# Designing a minibinder against an EF-Tu-like domain from Ruania

The surface this binder covers is mostly beta strand, with exposed hydrophobic side chains on the strands and neighbouring loops. It belongs to a translation elongation factor EF-Tu-like domain-containing protein from Ruania.

Target sequence: MFWRKRKAKDSATTTGPTEFTAGSLTVESVFTITGRGTVVAGTVDSGSLAEGQHVTVLRSGQVVVASRIAGVEMFQQRGTVAEAGVQAGLLLEGVHRTMVEPGDVVVG

Starting minibinder, 75 residues: MSEEMIEQFKKLAEDLNKKYPGNPLVIFFNLMAQGYPVEPAGTIRVDKISKKDVEEFARKYPLVAEILRKLYEAQ

Folding the sequences together gives this model.
Amino acid sequence: MFWRKRKAKDSATTTGPTEFTAGSLTVESVFTITGRGTVVAGTVDSGSLAEGQHVTVLRSGQVVVASRIAGVEMFQQRGTVAEAGVQAGLLLEGVHRTMVEPGDVVVG
Amino acid sequence: MSEEMIEQFKKLAEDLNKKYPGNPLVIFFNLMAQGYPVEPAGTIRVDKISKKDVEEFARKYPLVAEILRKLYEAQ
């Protein structure tokens, strides 16, 4: 039936503004910005991650630290939301560079 | 940081993204191009830029060459 919603299992996700930003990013590198804090860089694995979002950093499925995304950096792309498949840097509020490492997963 | 230097960070990030897509140094140099004092915090795991390419990028972008070489040697 051509009137049925294709991919109806995504019906909780509309084509309008996202109200739910559950996402994950696997950390590939860690940077610091003097005076700002720690940036983790990687590609968003699923969902989306946004500036202002509360997140947890997982290591082998265990919580390492909880934080908030204070900023999102993407190459040649503006915005405060990194969608799945996008390479992004996430500035993590209150996270020291020694708390995170490559292989960690940021989940929102 | 000079406008000329910022422009070279931008162009380096563009070239790096073309030849080494997904390399986290793309994000690093993109942040530097906005004037942020960015430093690596440990080993960069995703990819290593070949020595030949580091030298080529350094020749092409002389104002940022020292930073590029230091990042390469720190890996």
């Amino acid at each position: 039936m051509f009137w049925r919603k294709r991919k109806a299992k995504d019906s909780a996700t509309t084509t309008g503004p996202t109200e739910f930003t559950a996402g994950s990013l696997t950390v590939e590198s860690v940077f610091t910005i003097t005076g700002r804090g720690t940036v983790v860089a990687g590609t968003v694995d699923s969902g989306s991650l946004a500036e202002g979002q509360h997140v947890t950093v997982l290591r082998s499925g265990q919580v390492v630290v909880a934080s908030r995304i204070a900023g999102v950096e993407m190459f040649q792309q503006r915005g405060t939301v990194a969608e799945a498949g996008v390479q992004a840097g996430l500035l993590l509020e209150g996270v020291h560079r020694t708390m995170v490492e490559p292989g960690d997963v940021v989940v929102g | 940081m000079s406008e000329e230097m910022i422009e070279q960070f931008k162009k380096l990030a563009e070239d790096l993204n073309k030849k080494y897509p997904g390399n986290p140094l793309v994000i690093f140099f993109n942040l530097m191009a906005q004037g942020y004092p960015v430093e690596p915090a440990g080993t960069i795991r995703v990819d290593k830029i070949s020595k030949k390419d580091v030298e080529e990028f350094a020749r092409k972008y002389p104002l940022v060459a020292e930073i590029l070489r230091k990042l390469y040697e720190a890996q």

The binder's first two helices flank target Phe75, while its short strand pairs with the target's Val30 to Thr34 stretch. All structures and binding outcomes here are predicted, not measured.

Each step changes the working design, meaning the best binder so far, and only improvements carry forward. Replaced residues are always the binder's.

## Step 1: serine in place of Asn30, proline in place of Thr43

Asn30, in helix 2, hydrogen-bonds to target Glu73 and the Met74 backbone and rests against Phe75. Thr43, in a loop, only grazes target Pro102. The binder bearing both replacements is predicted to engage the target more tightly than the starting design, and becomes the working design.

Ser30 keeps only the bond to target Glu73, and Pro43 makes no lasting contact. A smaller polar group may fit better, or proline may stiffen the loop, but neither is tested alone.

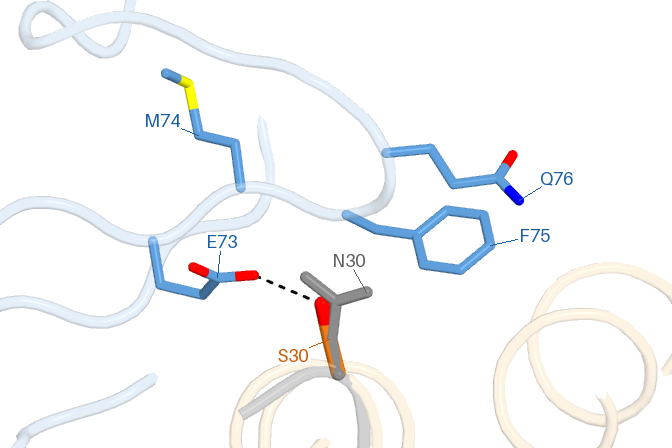
Serine in place of Asn30 near target Glu73, Met74 and Phe75, with the old side chain gray, the new one orange and target residues blue. The close-ups each come from a single predicted structure, whose polar contacts are dashed; only those that persist from model to model count as bonds in the text.

## Step 2: glycine in place of Arg45

Arg45 lies in the same loop as Pro43, against target Pro102. The glycine variant looks like a better binder in the model and takes over as the working design.

Gly45 has no regular contact, but binder Pro43 gains a backbone hydrogen bond to target Ser29. Glycine's conformational freedom may let the loop settle along the target strand.

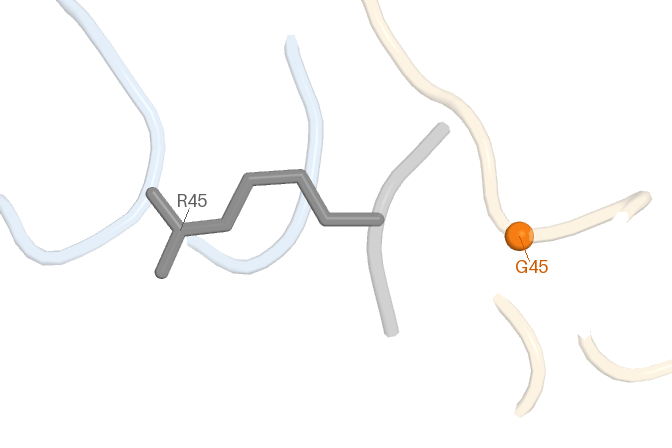
Glycine in place of Arg45, with the old binder laid onto the new pose and no target residue close enough to draw.

## Step 3: arginine in place of Lys10

Lys10, in helix 1, has no consistent target partner. The arginine variant is predicted to perform on par with the working design and is not kept.

Arg10 finds no partner either, though binder Leu31 now touches target Val39. Exchanging positive side chains outside the interface probably changes little.

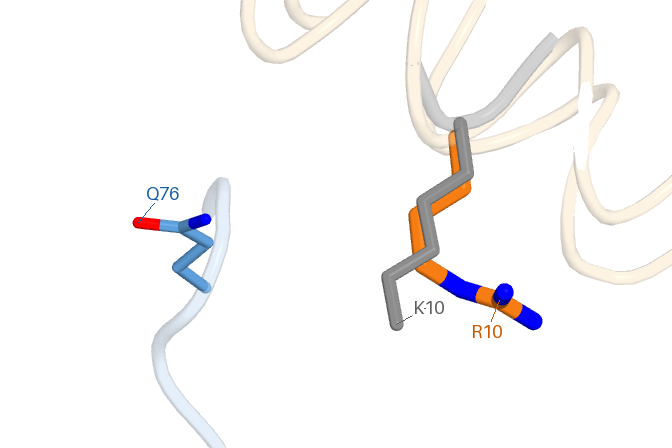
Arginine in place of Lys10, with target Gln76.

## Step 4: glutamate in place of Pro37

Pro37, just before the binder's strand, touches target Thr34 and shares a backbone hydrogen bond with it. With glutamate, the binder is expected to engage the target as tightly as the working design, so proline stays.

Glu37 keeps the backbone bond without the packing. Binder Tyr36 gains a hydrogen bond to target Arg36, while Ser30 loses its bond to target Glu73. The backbone seems to matter more here than the ring.

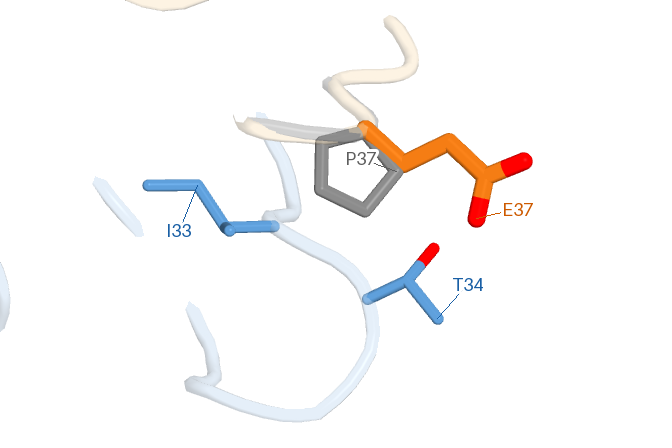
Glutamate in place of Pro37, beside target Ile33 and Thr34.

## Step 5: phenylalanine in place of Ala13, alanine in place of Pro24

Ala13 in helix 1 lies against target Phe75, and Pro24, opening helix 2, against target Ser29. This variant looks like a far worse binder in the prediction and is discarded.

Phe13 still meets target Phe75, but binder Glu14 no longer does, and Ala24 merely brushes its surroundings. The ring may crowd Phe75, or alanine may leave a gap; the pair cannot tell us which.

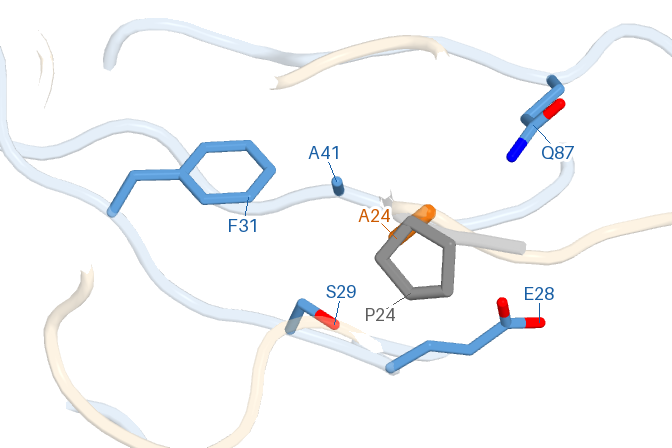
Alanine in place of Pro24, near target Glu28, Ser29 and Gln87.

## Step 6: glutamate in place of Lys11, leucine in place of Phe29

Neither Lys11 in helix 1 nor Phe29 in helix 2 is in regular contact with the target. The variant's computed performance matches the working design, which stands.

Both new residues also stay clear of the target, probably explaining why a charge reversal and a lost ring pass unnoticed.

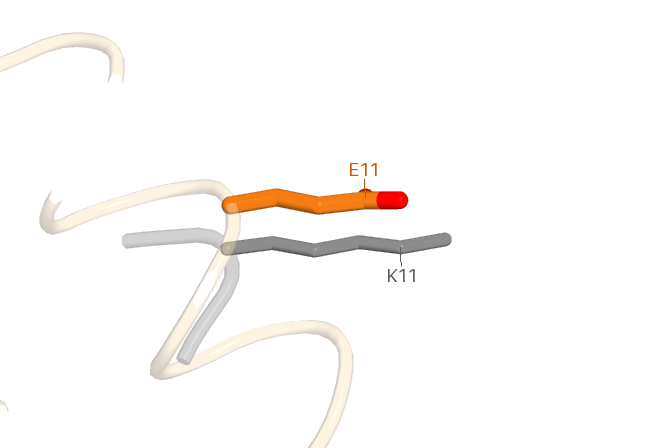
Glutamate in place of Lys11, with no target residue close enough to draw.

## Step 7: lysine in place of Asn17

Asn17, in helix 1, leans on target Phe75. The lysine-bearing binder is predicted to hold the target as tightly as the working design and is not adopted.

Lys17 keeps that contact, plausibly through the hydrocarbon part of its side chain. Binder Ser30 also reaches Phe75, while binder Glu14 loses the working design's hydrogen bond to target Gln76.

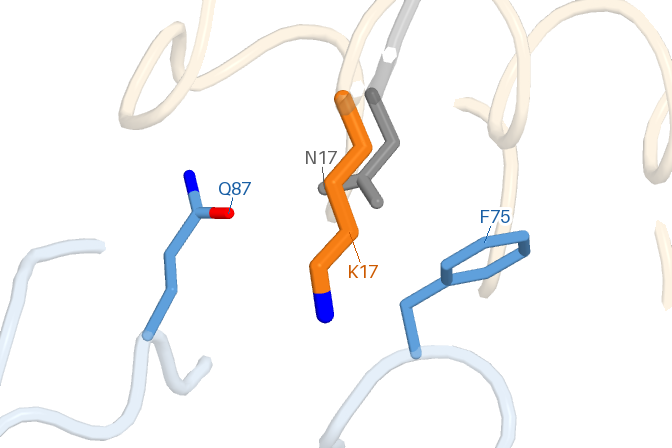
Lysine in place of Asn17, near target Phe75 and Gln87.

## Step 8: tryptophan in place of Ile27

Ile27, in helix 2, nestles among target Phe31, Gln87 and Ala88. The tryptophan variant is modelled as a much worse binder and is dropped.

Trp27 spreads further, reaching target Ala41, Glu73, Met74, Phe75 and Gly89. However, binder Ala13 and Glu14 lose target Phe75, and binder Gly22 loses its backbone bond to target Gln87. The large ring probably wedges its neighbours away, so extra contact need not mean better fit.

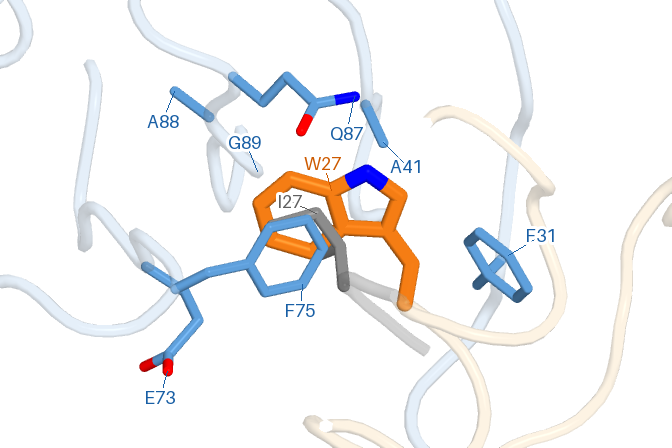
Tryptophan in place of Ile27, among target Phe31, Glu73, Phe75, Gln87 and Ala88.

## Step 9: arginine in place of Lys10, glutamate in place of Pro37

Lys10 has no regular partner, while Pro37 touches and backbone-bonds to target Thr34. The combination is predicted to perform on par with the working design and is set aside.

Arg10 remains unengaged, and Glu37 keeps both contacts with Thr34. Binder Glu14 and Ser30 lose their hydrogen bonds to the target, suggesting these are not essential.

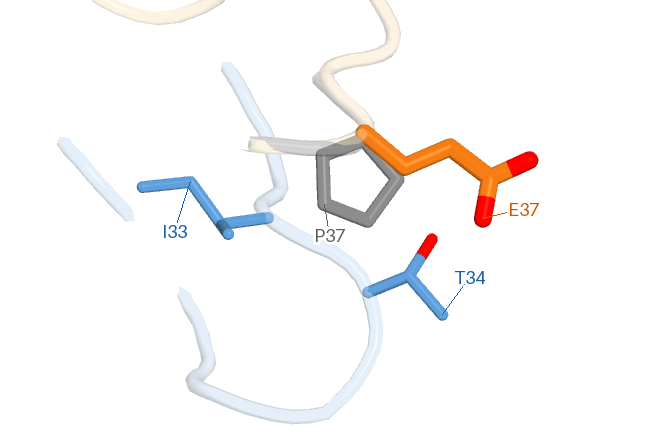
Glutamate in place of Pro37, with target Ile33 and Thr34.

## Step 10: histidine in place of Lys10

Lys10 sits a helical turn from the binder residues touching target Phe75, without engaging it. The histidine-bearing binder is expected to bind as tightly as the working design, so lysine stays.

His10 does reach Phe75, but this peripheral contact apparently adds little.

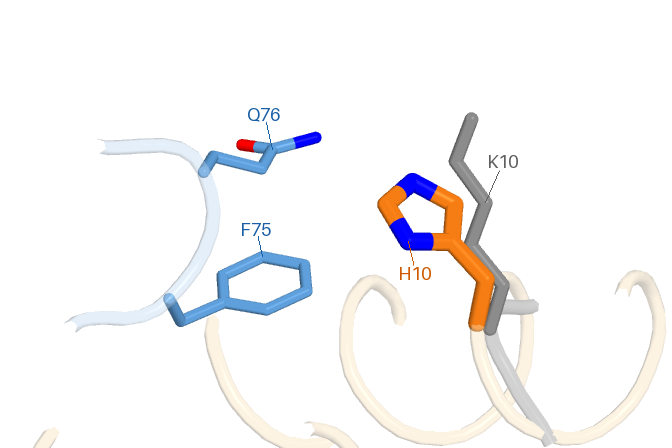
Histidine in place of Lys10, near target Phe75 and Gln76.

## Step 11: lysine in place of Asn17, glutamate in place of Pro37

Asn17 touches target Phe75, and Pro37 meets target Thr34. In the model, this variant looks neither better nor worse than the working design, which is retained.

Both new residues preserve those contacts, including the backbone bond to Thr34, though binder Ala41 slips off target Phe31. The replacements seem as neutral together as apart.

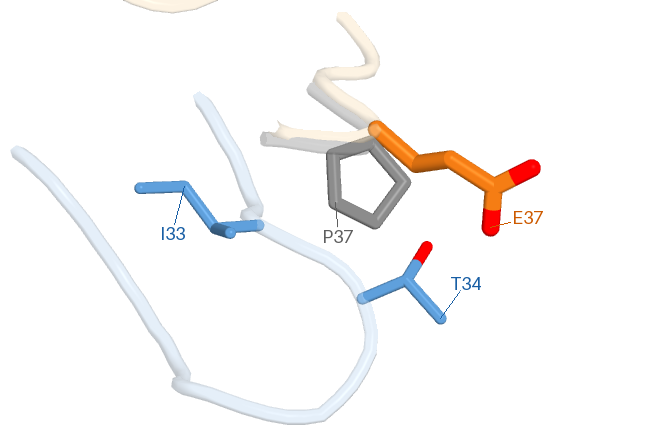
Glutamate in place of Pro37, next to target Ile33 and Thr34.

## Step 12: asparagine in place of Pro24, leucine in place of Ile27

Pro24 rests against target Ser29, and Ile27 against target Phe31, Gln87 and Ala88. The variant's predicted performance is level with the working design, and it is not kept.

Asn24 hydrogen-bonds to target Glu28, Ser29 and Gln87. Leu27 trades target Phe31 for Met74 and Phe75, while binder Leu31 picks up Phe31. Leucine probably fits because it matches isoleucine in size, and the new polar bonds may only repay the cost of displacing water.

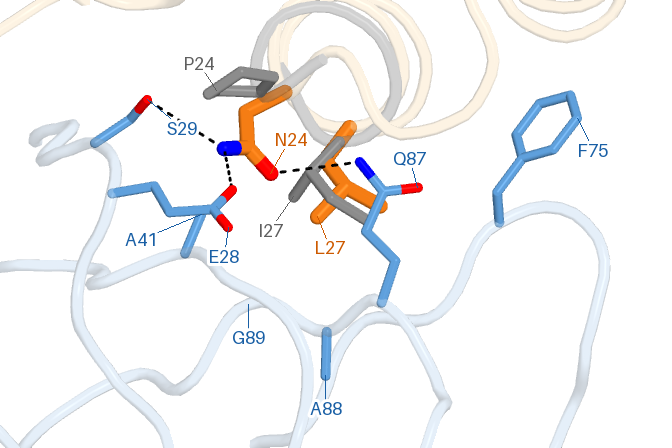
Asparagine in place of Pro24 and leucine in place of Ile27, near target Glu28, Ser29, Phe75 and Gln87.

## Step 13: methionine in place of Tyr36

Tyr36, in the loop after helix 2, covers target Ile33 and Arg36. With methionine, the binder is predicted to engage as tightly as the working design, so tyrosine remains.

Met36 touches the same residues, suggesting that nonpolar bulk suffices without an aromatic ring.

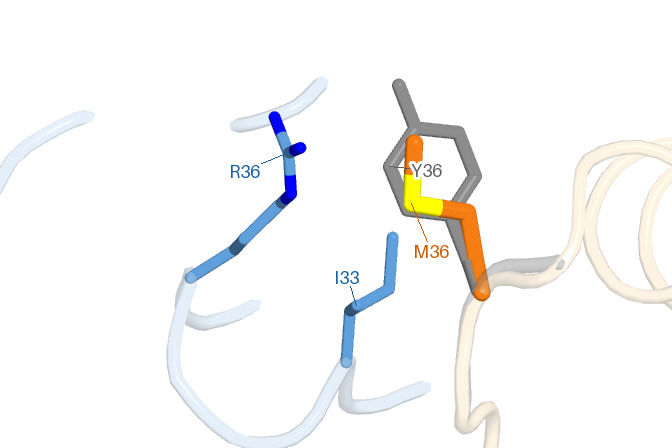
Methionine in place of Tyr36, against target Ile33 and Arg36.

## Step 14: leucine in place of Lys10, alanine in place of Val26

Lys10 makes no regular contact, whereas Val26 in helix 2 presses against target Phe75. This variant looks like a worse binder in the model and is rejected.

Both new residues only skim Phe75, though binder Ile27 now touches it, and binder Glu14 loses its bond to target Gln76. Position 10 has tolerated other changes, so lost valine packing is the likelier cause, but it is not isolated.

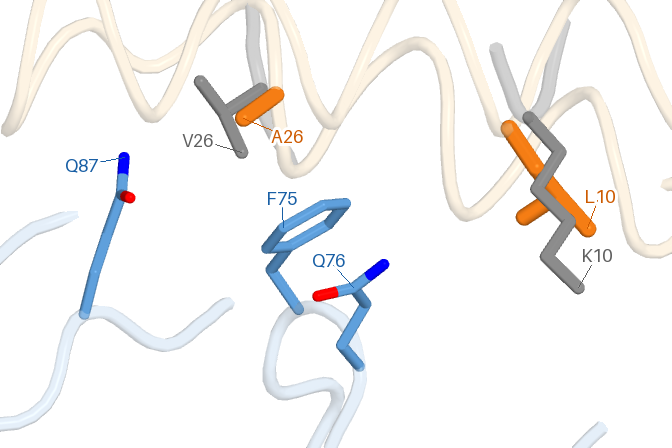
Leucine in place of Lys10 and alanine in place of Val26, around target Phe75, Gln76 and Gln87.

## Step 15: lysine in place of Glu39

Glu39, in the binder's strand, pairs backbone to backbone with target Thr32. The lysine variant is computed to perform on par with the working design and is not adopted.

Lys39 makes the same bond. Strand pairing uses main-chain atoms, which likely explains the indifference to charge.

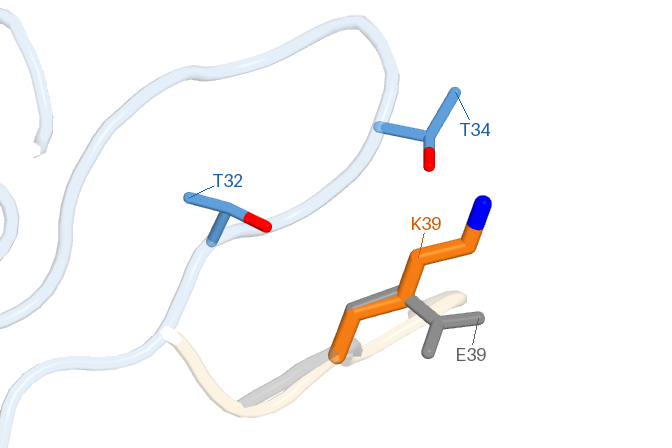
Lysine in place of Glu39, beside target Thr32 and Thr34.

## Step 16: glutamine in place of Asn17, glutamate in place of Pro37

Asn17 borders target Phe75, and Pro37 touches and backbone-bonds to target Thr34. The binder bearing both replacements is expected to engage as tightly as the working design, which stays.

Gln17 keeps the Phe75 contact, and Glu37 keeps just the backbone bond. Both positions appear to accept longer polar side chains.

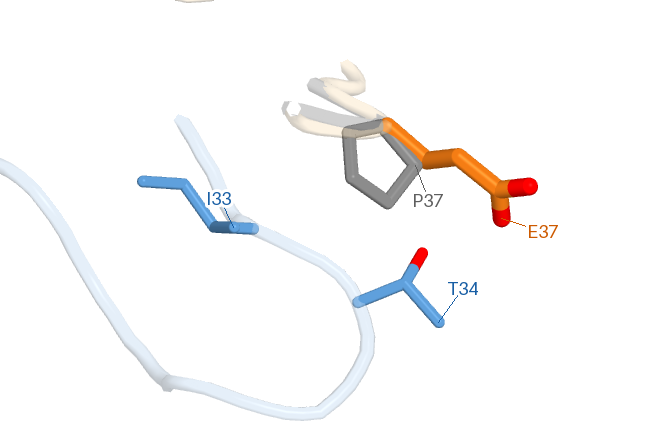
Glutamate in place of Pro37, alongside target Ile33 and Thr34.

## Step 17: tyrosine in place of Glu14

Glu14, in helix 1, touches target Phe75 and hydrogen-bonds to Gln76. The tyrosine variant looks neither better nor worse in the prediction and is not carried forward.

Tyr14 keeps the Phe75 contact without the hydrogen bond. Either that bond contributes little, or aromatic packing compensates.

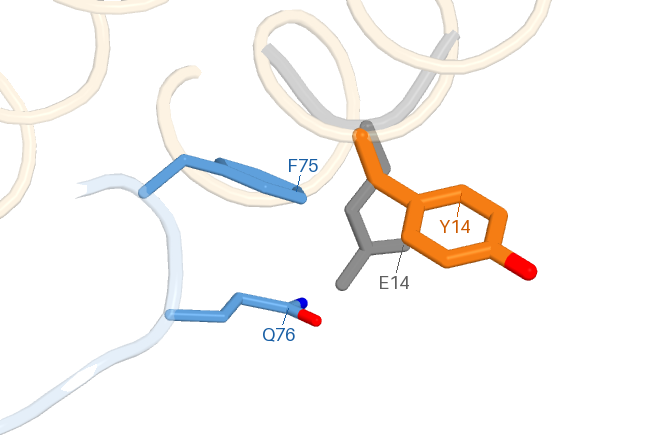
Tyrosine in place of Glu14, near target Phe75 and Gln76.

## Step 18: phenylalanine in place of Asn23, isoleucine in place of Pro37

Asn23, in the loop before helix 2, bonds through its backbone to target Gln87, as Pro37 does to target Thr34. The variant is predicted to perform far worse than the working design and is discarded.

Both bonds survive, but binder Pro43 loses its bond to target Ser29. Since position 37 accepts glutamate, suspicion leans toward Phe23, though the contacts do not settle it.

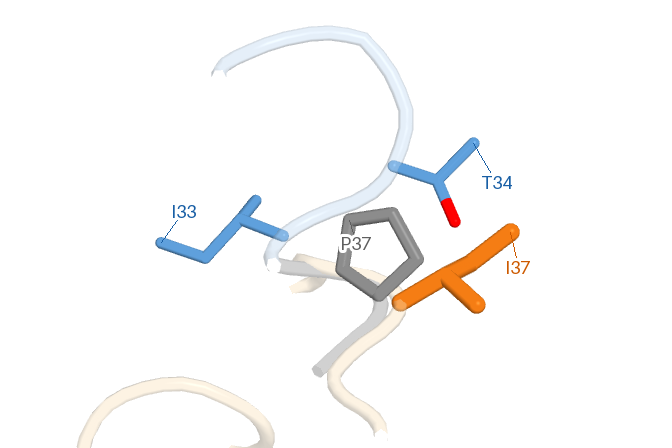
Isoleucine in place of Pro37, beside target Ile33 and Thr34.

## Step 19: aspartate in place of Asn23

Asn23's one regular target contact is that backbone bond to Gln87. The aspartate-bearing binder is predicted to engage the target far less tightly than the working design and is dropped.

Asp23 keeps the bond, while the backbone bond to target Ser29 shifts from binder Pro43 to Ile44. These contacts hardly explain the loss. With both aspartate and the phenylalanine-containing variant faring badly, this turn may need a small, uncharged amide.

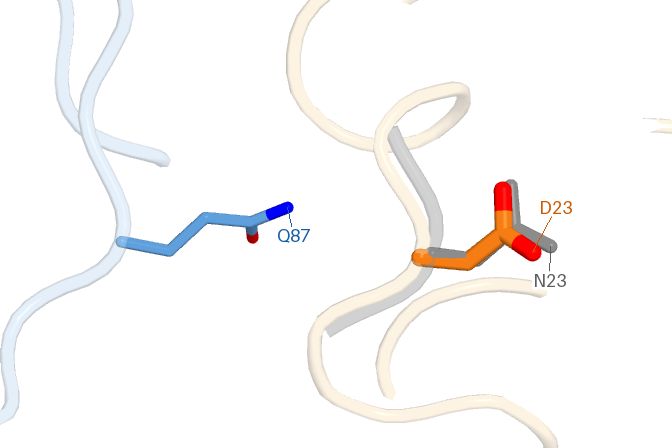
Aspartate in place of Asn23, with target Gln87.

## What this target wants from a binder

The best design overall comes from step 2 and carries Ser30, Pro43 and Gly45. It is predicted to bind far better than the start, with a confidently modelled interface.

Final sequence: MSEEMIEQFKKLAEDLNKKYPGNPLVIFFSLMAQGYPVEPAGPIGVDKISKKDVEEFARKYPLVAEILRKLYEAQ

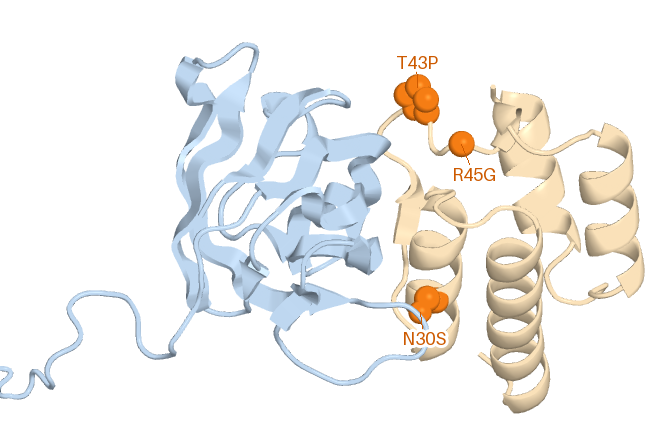
The whole final complex, with the target pale blue, the binder pale orange and the side chains that differ from the start as orange spheres.

The predictions favor nonpolar cover over target Phe31 and Ile33, supplied by binder Ile27, Phe28, Leu31, Tyr36, Val38, Ala41 and Ile44. Position 27 suits a medium aliphatic side chain, and 36 accepts tyrosine or methionine. Around target Phe75, they favor keeping binder Ala13 small and Val26 intact, though both hints come from paired replacements; positions 14 and 17 are more permissive.

Binder positions 37, 39, 41 and 43 follow the target's Ser29 to Thr34 stretch through backbone bonds, with side-chain latitude at 37 and 39 and glycine preferred to arginine at 45. Binder Ser30 and Gln34 offer polar partners to target Glu73, and the backbone of binder Gly22 and Asn23 holds target Gln87.

Above all, the predictions favor keeping asparagine at 23 and avoiding a residue as bulky as tryptophan at 27, however much extra surface it touches.